# Designing a minibinder for thioredoxin

A phenylalanine on a helix near the N-terminus of bacterial thioredoxin marks the site this 71-residue minibinder covers. It belongs to a hydrophobic patch bordered by acidic side chains. All structures and binding effects described here are computed estimates, which only experiments could confirm.

Target sequence: MSTVELTKENFDQVVSQNDFVLIDFWASWCGPCRQFAPVYEGASERHQDLVFAKVDTEAQPELAAAFEIRSIPTLMIVRENVAVFSQPGALPEPALEDVIGQARGLDMDEVRKSIEDAQ

Starting binder: RKKKYFSYEELKEFAKEELKKRGESEENAPIIMLKFIVHKGGLQAFESIEEAKKAVKKYADKGIEIVKKYQ

Backbone model:
Amino acid sequence: MSTVELTKENFDQVVSQNDFVLIDFWASWCGPCRQFAPVYEGASERHQDLVFAKVDTEAQPELAAAFEIRSIPTLMIVRENVAVFSQPGALPEPALEDVIGQARGLDMDEVRKSIEDAQ
Amino acid sequence: RKKKYFSYEELKEFAKEELKKRGESEENAPIIMLKFIVHKGGLQAFESIEEAKKAVKKYADKGIEIVKKYQ
């Protein structure tokens, strides 16, 4: 098992101390979340250099609200304390691999410059 | 017009100071920091420490509101 549960108590440490964190926002009542779970788990085994986190939005409603999650499942990717990807919907494996590949290819200096220019 | 990037830890210390001024628990600083992470893709560059603290005050308003809603 390669995923870590995020809670109100540990999320700060996990996201601040790791340079590449994916987050799966889910709930047990959510059918599409159950369809995404094995895809996400499979990716966690293939990408052991990355942190695969999960937030149970029923157990952690305050945390989900703070992340501004409006629907589940949602996949978020945080690189170097910047949310570089956030998309609702269960992704099939090829799409998840593509998103991970794109996130790995980001030039974080350019990402931060883009944020600066938009302000 | 030179902007400065503030580190996560620098902004978090500003958040703790703001919470303390408001009589709120400093343990809620991480909730404020999430707003910097998610807002327009991350940390903001600021023209001055004063502008950074202004952003912290704005996100403190939102963060405290969330905390109180789920108490």
């Amino acid at each position: 098992m390669s995923t870590v549960e995020l809670t109100k108590e540990n999320f700060d440490q996990v996201v601040s101390q790791n340079d590449f964190v994916l987050i799966d926002f889910w709930a047990s009542w959510c059918g599409p979340c159950r369809q995404f779970a094995p895809v996400y788990e499979g990716a966690s085994e293939r990408h052991q250099d990355l942190v695969f986190a999960k937030v149970d939005t029923e157990a952690q409603p305050e945390l989900a609200a703070a992340f501004e999650i409006r629907s589940i499942p949602t996949l978020m990717i945080v690189r170097e304390n910047v949310a570089v990807f956030s998309q609702p919907g269960a992704l099939p494996e090829p799409a998840l691999e593509d998103v991970i590949g794109q996130a790995r290819g980001l030039d974080m200096d350019e990402v931060r410059k883009s944020i600066e220019d938009a302000q | 017009r030179k902007k400065k990037y503030f580190s996560y830890e620098e902004l978090k210390e500003f958040a703790k100071e703001e919470l303390k001024k408001r009589g709120e628990s400093e343990e809620n600083a991480p909730i404020i920091m999430l707003k910097f992470i998610v807002h327009k893709g991350g940390l903001q560059a600021f023209e001055s420490i004063e502008e950074a603290k202004k952003a912290v005050k704005k996100y403190a308003d939102k963060g405290i509101e969330i905390v109180k809603k789920y108490q």

In the starting model, the binder's second helix lies across the target's F11, A66 and F67, and binder I37 forms a backbone hydrogen bond with target A83. The first helix meets target D12, the third reaches target P61 to A66, and loops touch target R112 and E116. Every edit is to the binder, and each trial is compared with the template, the best design so far.

## Trial 1

If Y5W/L43M is tested, it is predicted to come out behind the template. Tryptophan keeps the contact with target R112 but lacks tyrosine's hydroxyl, and the hydrogen bond to target E116 disappears. M43 gives up leucine's faint contact with target N81, and binder Y8 no longer rests against target D12. The missing hydrogen bond is a plausible cost, though the edits are not separated.

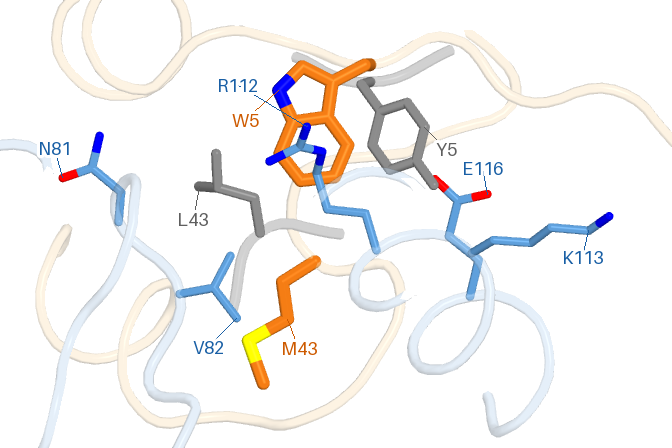
Y5W/L43M beside target N81, R112 and E116, with old side chains gray, new ones orange and target residues blue. The close-ups each come from a single predicted structure, whose polar contacts are dashed; the discussion ignores those that don't recur across predictions.

## Trial 2

Carrying P30Y/L34A, the binder is predicted to outperform the template. On the second helix, proline touches target F11 and D12, whereas tyrosine spreads across K8, F11 and L63, where a broad ring can cover nonpolar surface. A34 retains target A66 and F67 but lets go of F11. Elsewhere, binder Y8 gains target V15 and binder I37 gains F67, while a few contacts lapse, including K35's hydrogen bond to the target backbone.

The smaller residue may make room for the larger one a turn away. Both edits enter the template.

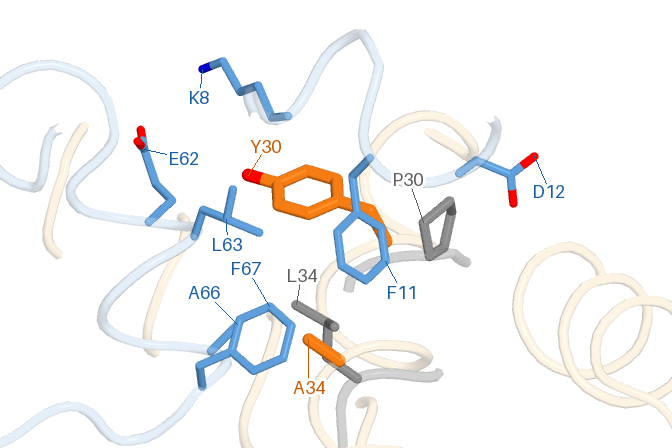
P30Y/L34A with target K8, F11, D12, L63, A66 and F67.

## Trial 3

The Y8L/I66A variant is expected to bind the target less well. Y8, on the first helix, hydrogen-bonds to target D12 and lies against V15, S16 and N81. Leucine has no polar group and keeps only S16 and N81. On the third helix, alanine merely grazes target A65, where isoleucine covers E62 and A65. New contacts from binder Y30 and V67 apparently fail to compensate.

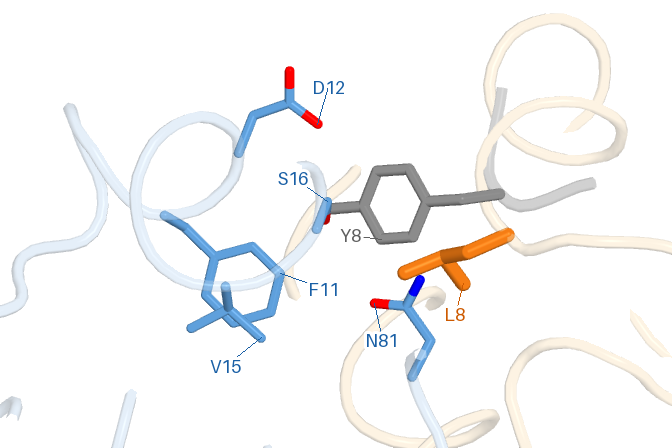
Y8L with target D12, V15, S16 and N81.

## Trial 4

The Y8I/I31A variant has been weighed against the template, and its predicted binding is far worse. The model cannot place it reliably, so its contacts are unknown. Isoleucine cannot supply Y8's hydrogen bond to target D12, and alanine shortens the side chain that meets target A66. Either change could contribute.

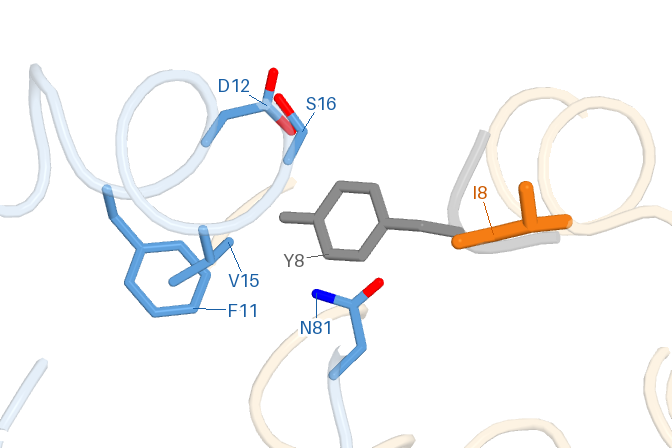
Y8I, laid onto the earlier design's pose, with target D12, V15, S16 and N81.

## Trial 5

Were the binder to take on Y30H/M33L, the predicted result would be a large loss of binding. No dependable binding position emerges. Histidine is smaller and more polar than tyrosine and may cover target K8, F11 and L63 poorly. M33 only brushes target F11, but a branched leucine could also disturb the second helix's fit.

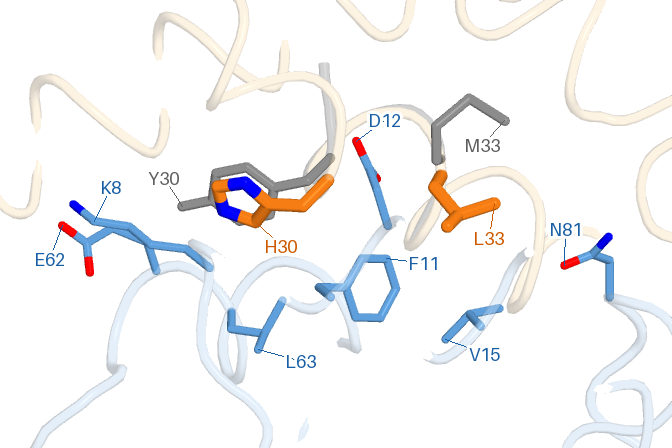
Y30H/M33L with target K8, F11, D12 and L63.

## Trial 6

Should I37L/G42L be adopted, the target is expected to be held more weakly. I37 sits among target F11, V15, F67, V78, N81 and A83. Leucine, the same size but branched differently, retains only F67 and loses the backbone hydrogen bond to A83. In the following loop, L42 reaches target N81, where glycine has no lasting contact. The losses at 37 suggest that shape matters there as well as hydrophobicity.

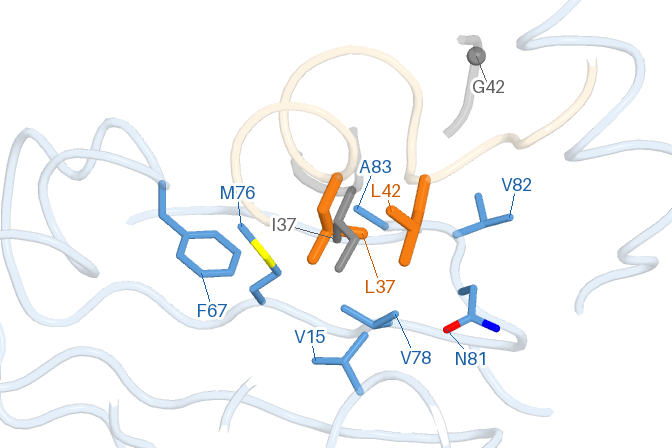
I37L/G42L with target V15, F67, V78, N81 and A83.

## Trial 7

If K35M/V38F/G42R is tested, it is predicted to finish ahead of the template. F38 keeps valine's contacts with target F67 and E68 and extends to M76, a favorable sort of neighbor for an aromatic ring. M35 stays against target A66 but gives up lysine's salt bridge with E68, while R42 just skims target Q119. Binder A34 and I31 shift from target A66 to F11 and E62 respectively, and Y8 leaves N81.

Better hydrophobic coverage may outweigh the salt bridge, although no single edit can be credited. All three are carried forward.

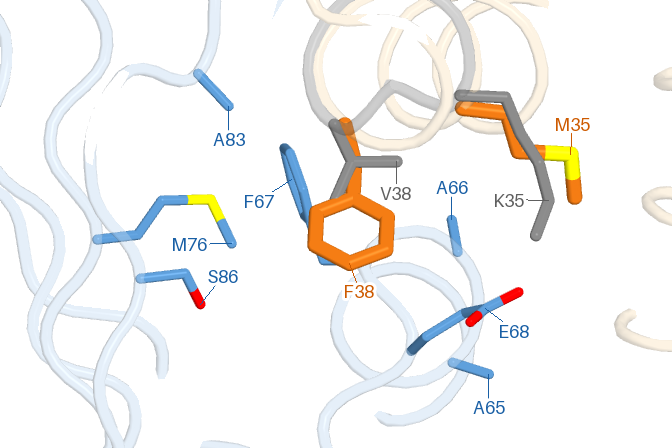
V38F/K35M with target A66, F67, E68 and M76.

## Trial 8

With Y30W/M33F, the binder is predicted to underperform the template by a wide margin. Tryptophan keeps target K8 and L63 but trades F11 for E62, and F33 loses methionine's light touch on target F11 and D12. Binder Y8 and K12 also lose close contact with target V15 and D12 respectively, although Y5 gains contacts. The bulkier rings may ease the binder off the F11 helix.

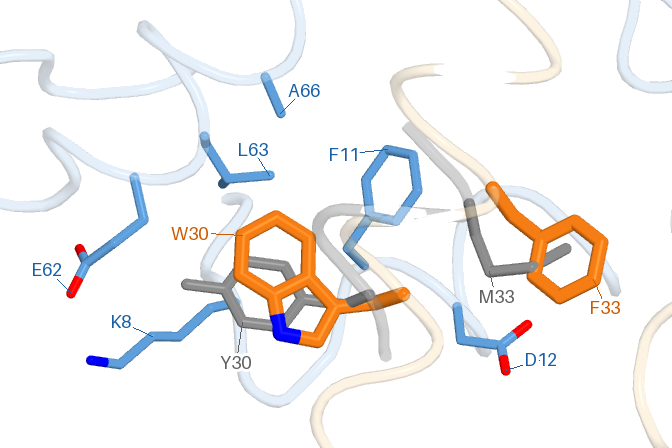
Y30W/M33F with target K8, F11, E62 and L63.

## Trial 9

The I37M/F38M/Y70G variant is expected to bind much worse. M37 preserves the backbone hydrogen bond to target A83 but no longer reaches V78. M38 keeps target F67 and M76 while losing E68. Glycine removes the ring lying over target P61 and E62, and is a poor helix former. Flexible methionines may also fill the site less snugly, so several costs could be adding up.

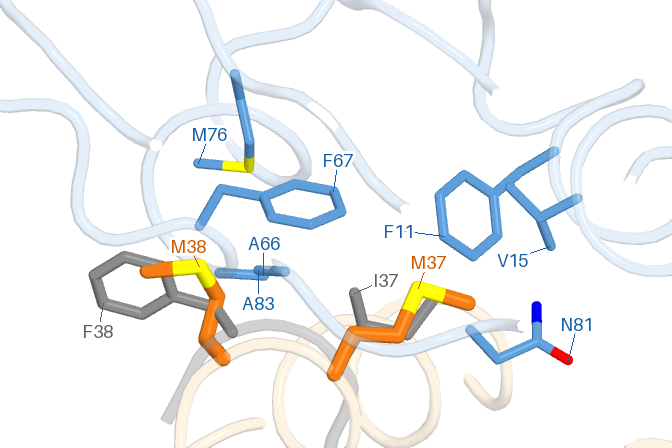
I37M/F38M with target F11, V15, F67, M76 and A83.

## Trial 10

The Y8E/Y30G/I31G variant has been compared with the template, and its computed binding is far poorer. It has no trustworthy docked position. Glutamate would put a negative charge near target D12, while adjacent glycines strip away the side chains covering target K8, F11, E62 and L63 and could loosen the second helix.

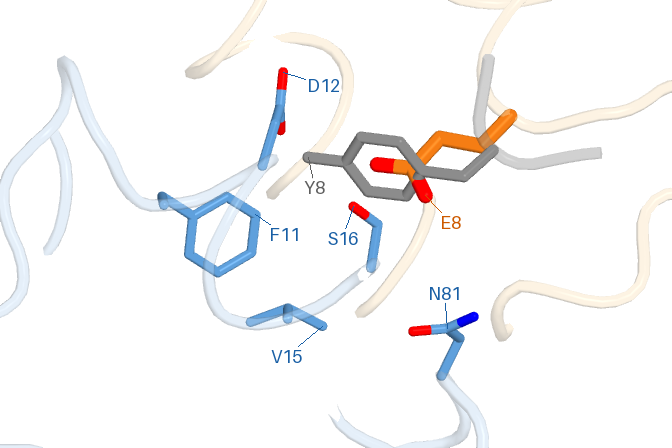
Y8E with target F11, D12, V15 and S16.

## Trial 11

Were the binder to take on Y8R/A34F/Y70I, the model predicts a steep drop in binding. Its placement is too uncertain to read contacts from. Arginine could in principle pair with target D12, but it replaces a ring that also covers V15 and S16. F34 may crowd target F11 and F67 with binder Y30 nearby, and I70 offers target P61 no flat face.

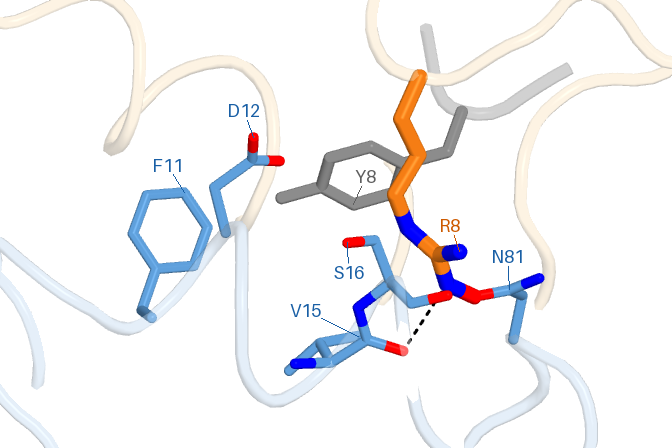
Y8R with target F11, D12, V15 and S16.

## Trial 12

Should E9D/R42E be adopted, the target is expected to be held about equally tightly. D9 loses a marginal contact with target S16, and E42 rests against target I115 where arginine skims Q119. Both positions are peripheral, which may explain why even a charge reversal makes little difference. The template is unchanged.

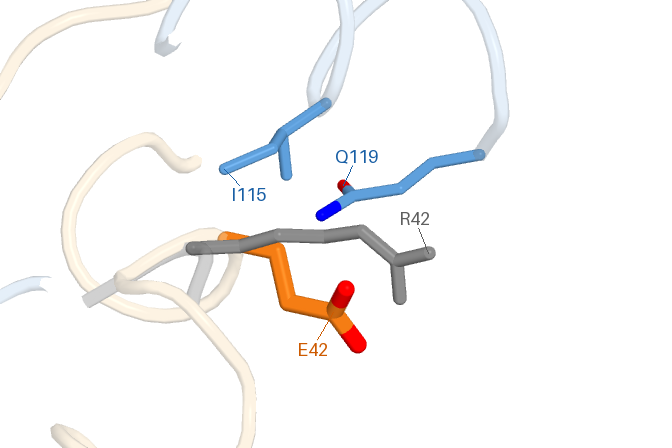
R42E with target I115 and Q119.

## Trial 13

If Y30W/G41Q/Y70M is tested, it is predicted to fall far behind the template. Tryptophan again exchanges target F11 for E62. Q41 makes firmer contact with target V82 and I115 than glycine does, and M70 keeps target P61 and E62. The repeated loss of F11 casts suspicion on tryptophan, but removing a loop glycine may also strain the backbone.

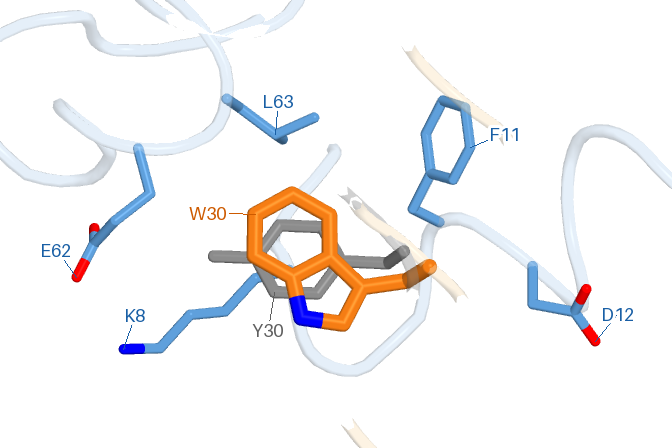
Y30W with target K8, F11, E62 and L63.

## Trial 14

The binder carrying Y30D/R42L is predicted to fall well short of the template. Aspartate still touches target F11 but abandons K8 and L63, and it brings its negative charge close to target D12. L42 only grazes target E80 to V82. Binder I31 takes over K8 and L63, while Y8 and I37 both lose target V15. Charge repulsion and the missing ring are likely contributors.

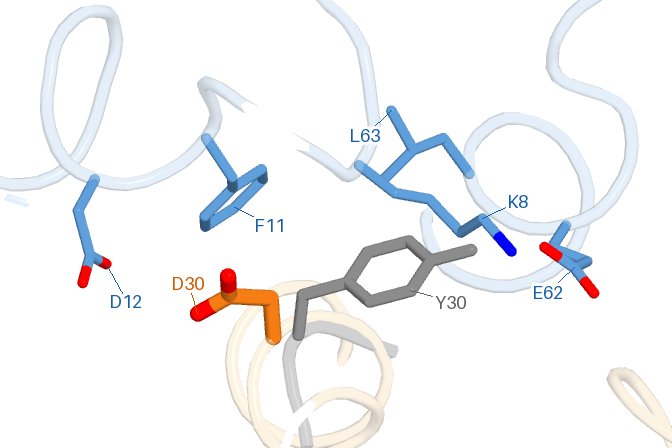
Y30D with target K8, F11, D12 and L63.

## Trial 15

The A34L/I37F/L43N variant is expected to bind far less well, and the model finds no convincing arrangement for it. The edits add bulk at two positions facing target F11 and F67 and replace the leucine against target N81. The starting design accommodates L34 alongside P30, so any crowding would presumably depend on its larger neighbors here.

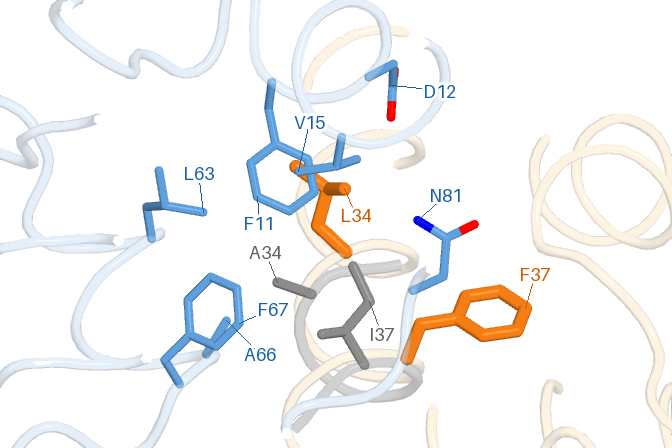
I37F/A34L, laid onto the earlier design's pose, with target F11, V15, F67 and N81.

## Trial 16

The Y8F/I31E/I37F variant has been assessed against the template, and its predicted binding is much weaker. Again, its position on the target is unresolved. F8 lacks the hydroxyl for bonding to target D12, E31 would bring a like charge toward target E62, and F37 may overfill the space beside target V15 and V78.

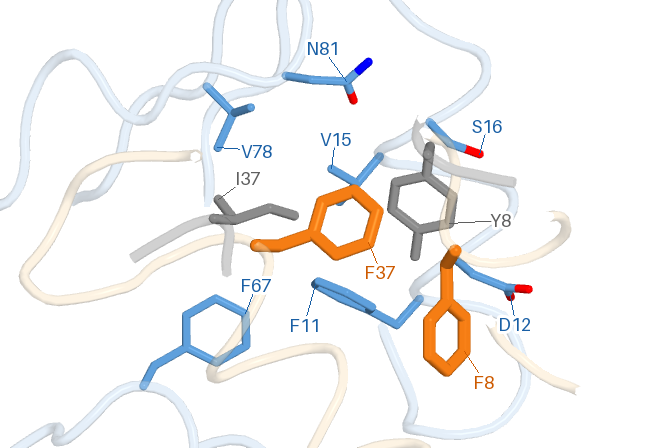
I37F/Y8F with target F11, D12, V15, F67 and V78.

## Trial 17

Were the binder to take on R42N/G63A, the predicted result would be an improvement in binding. Where arginine skims target Q119, asparagine settles against R112 and E116 and hydrogen-bonds to E116, a natural partner for its amide. A63, like the glycine before it, makes no lasting target contact, but it may steady the third helix. Either or both could account for the gain, and both join the template.

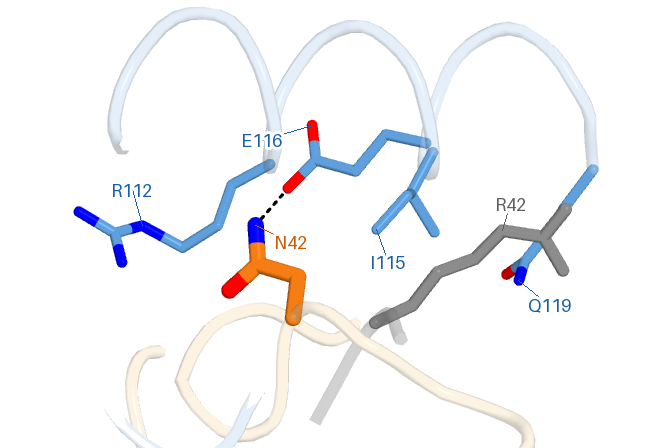
R42N with target R112, E116 and Q119.

## Trial 18

Should Y30F/I31S/Q44R be adopted, the target is expected to be held far more weakly. F30 keeps target K8, F11 and L63 and adds E62, so the contacts do not show why the missing hydroxyl would matter. S31 loses isoleucine's contact with target E62 and only brushes A66, while R44 adds slight contacts with target E80 and N81. Binder N42 loses target R112 and its hydrogen bond to E116. The changes at 31 and 42 are plausible costs.

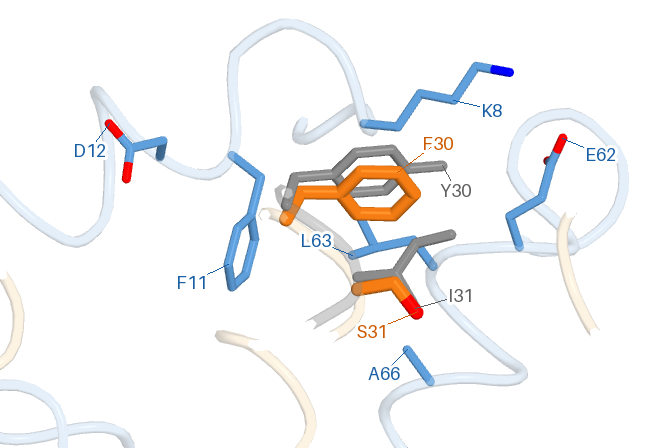
Y30F/I31S with target K8, F11, E62, L63 and A66.

## What this target wants

The best design is that of trial 17, which differs from the start by P30Y/L34A/K35M/V38F/G42N/G63A. Its predicted binding is far better than the starting binder's, and its interface is modelled with confidence.

Final binder: RKKKYFSYEELKEFAKEELKKRGESEENAYIIMAMFIFHKGNLQAFESIEEAKKAVKKYADKAIEIVKKYQ

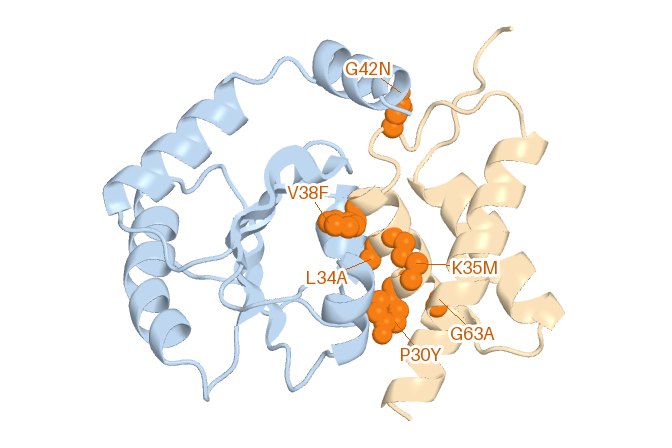
The final complex, with the target pale blue, the binder pale orange and side chains that differ from the start shown as orange spheres.

The predictions favor a closely fitted hydrophobic face on the binder's second helix. It has tyrosine at 30 over target K8, F11 and L63, a small alanine at 34 against F11 and F67, and isoleucine at 37 among V15, F67 and V78, with its backbone bonded to A83. Binder M35 and F38 extend this face to target A66 and M76, while I31, I66 and Y70 cover the edge around target E62.

Around that core, the predictions favor polar partners for the target's acids: binder Y8 and K12 for D12, H39 for E68, and N42 for E116.

Every variant that replaces Y8, Y30, I31, I37 or Y70 is predicted to bind worse, although each carries other edits, so individual effects remain inferences. The changes to avoid appear to be extra bulk at 30, 34 or 37 on the final helix face, small residues at 31, and negative charges beside target D12 or E62.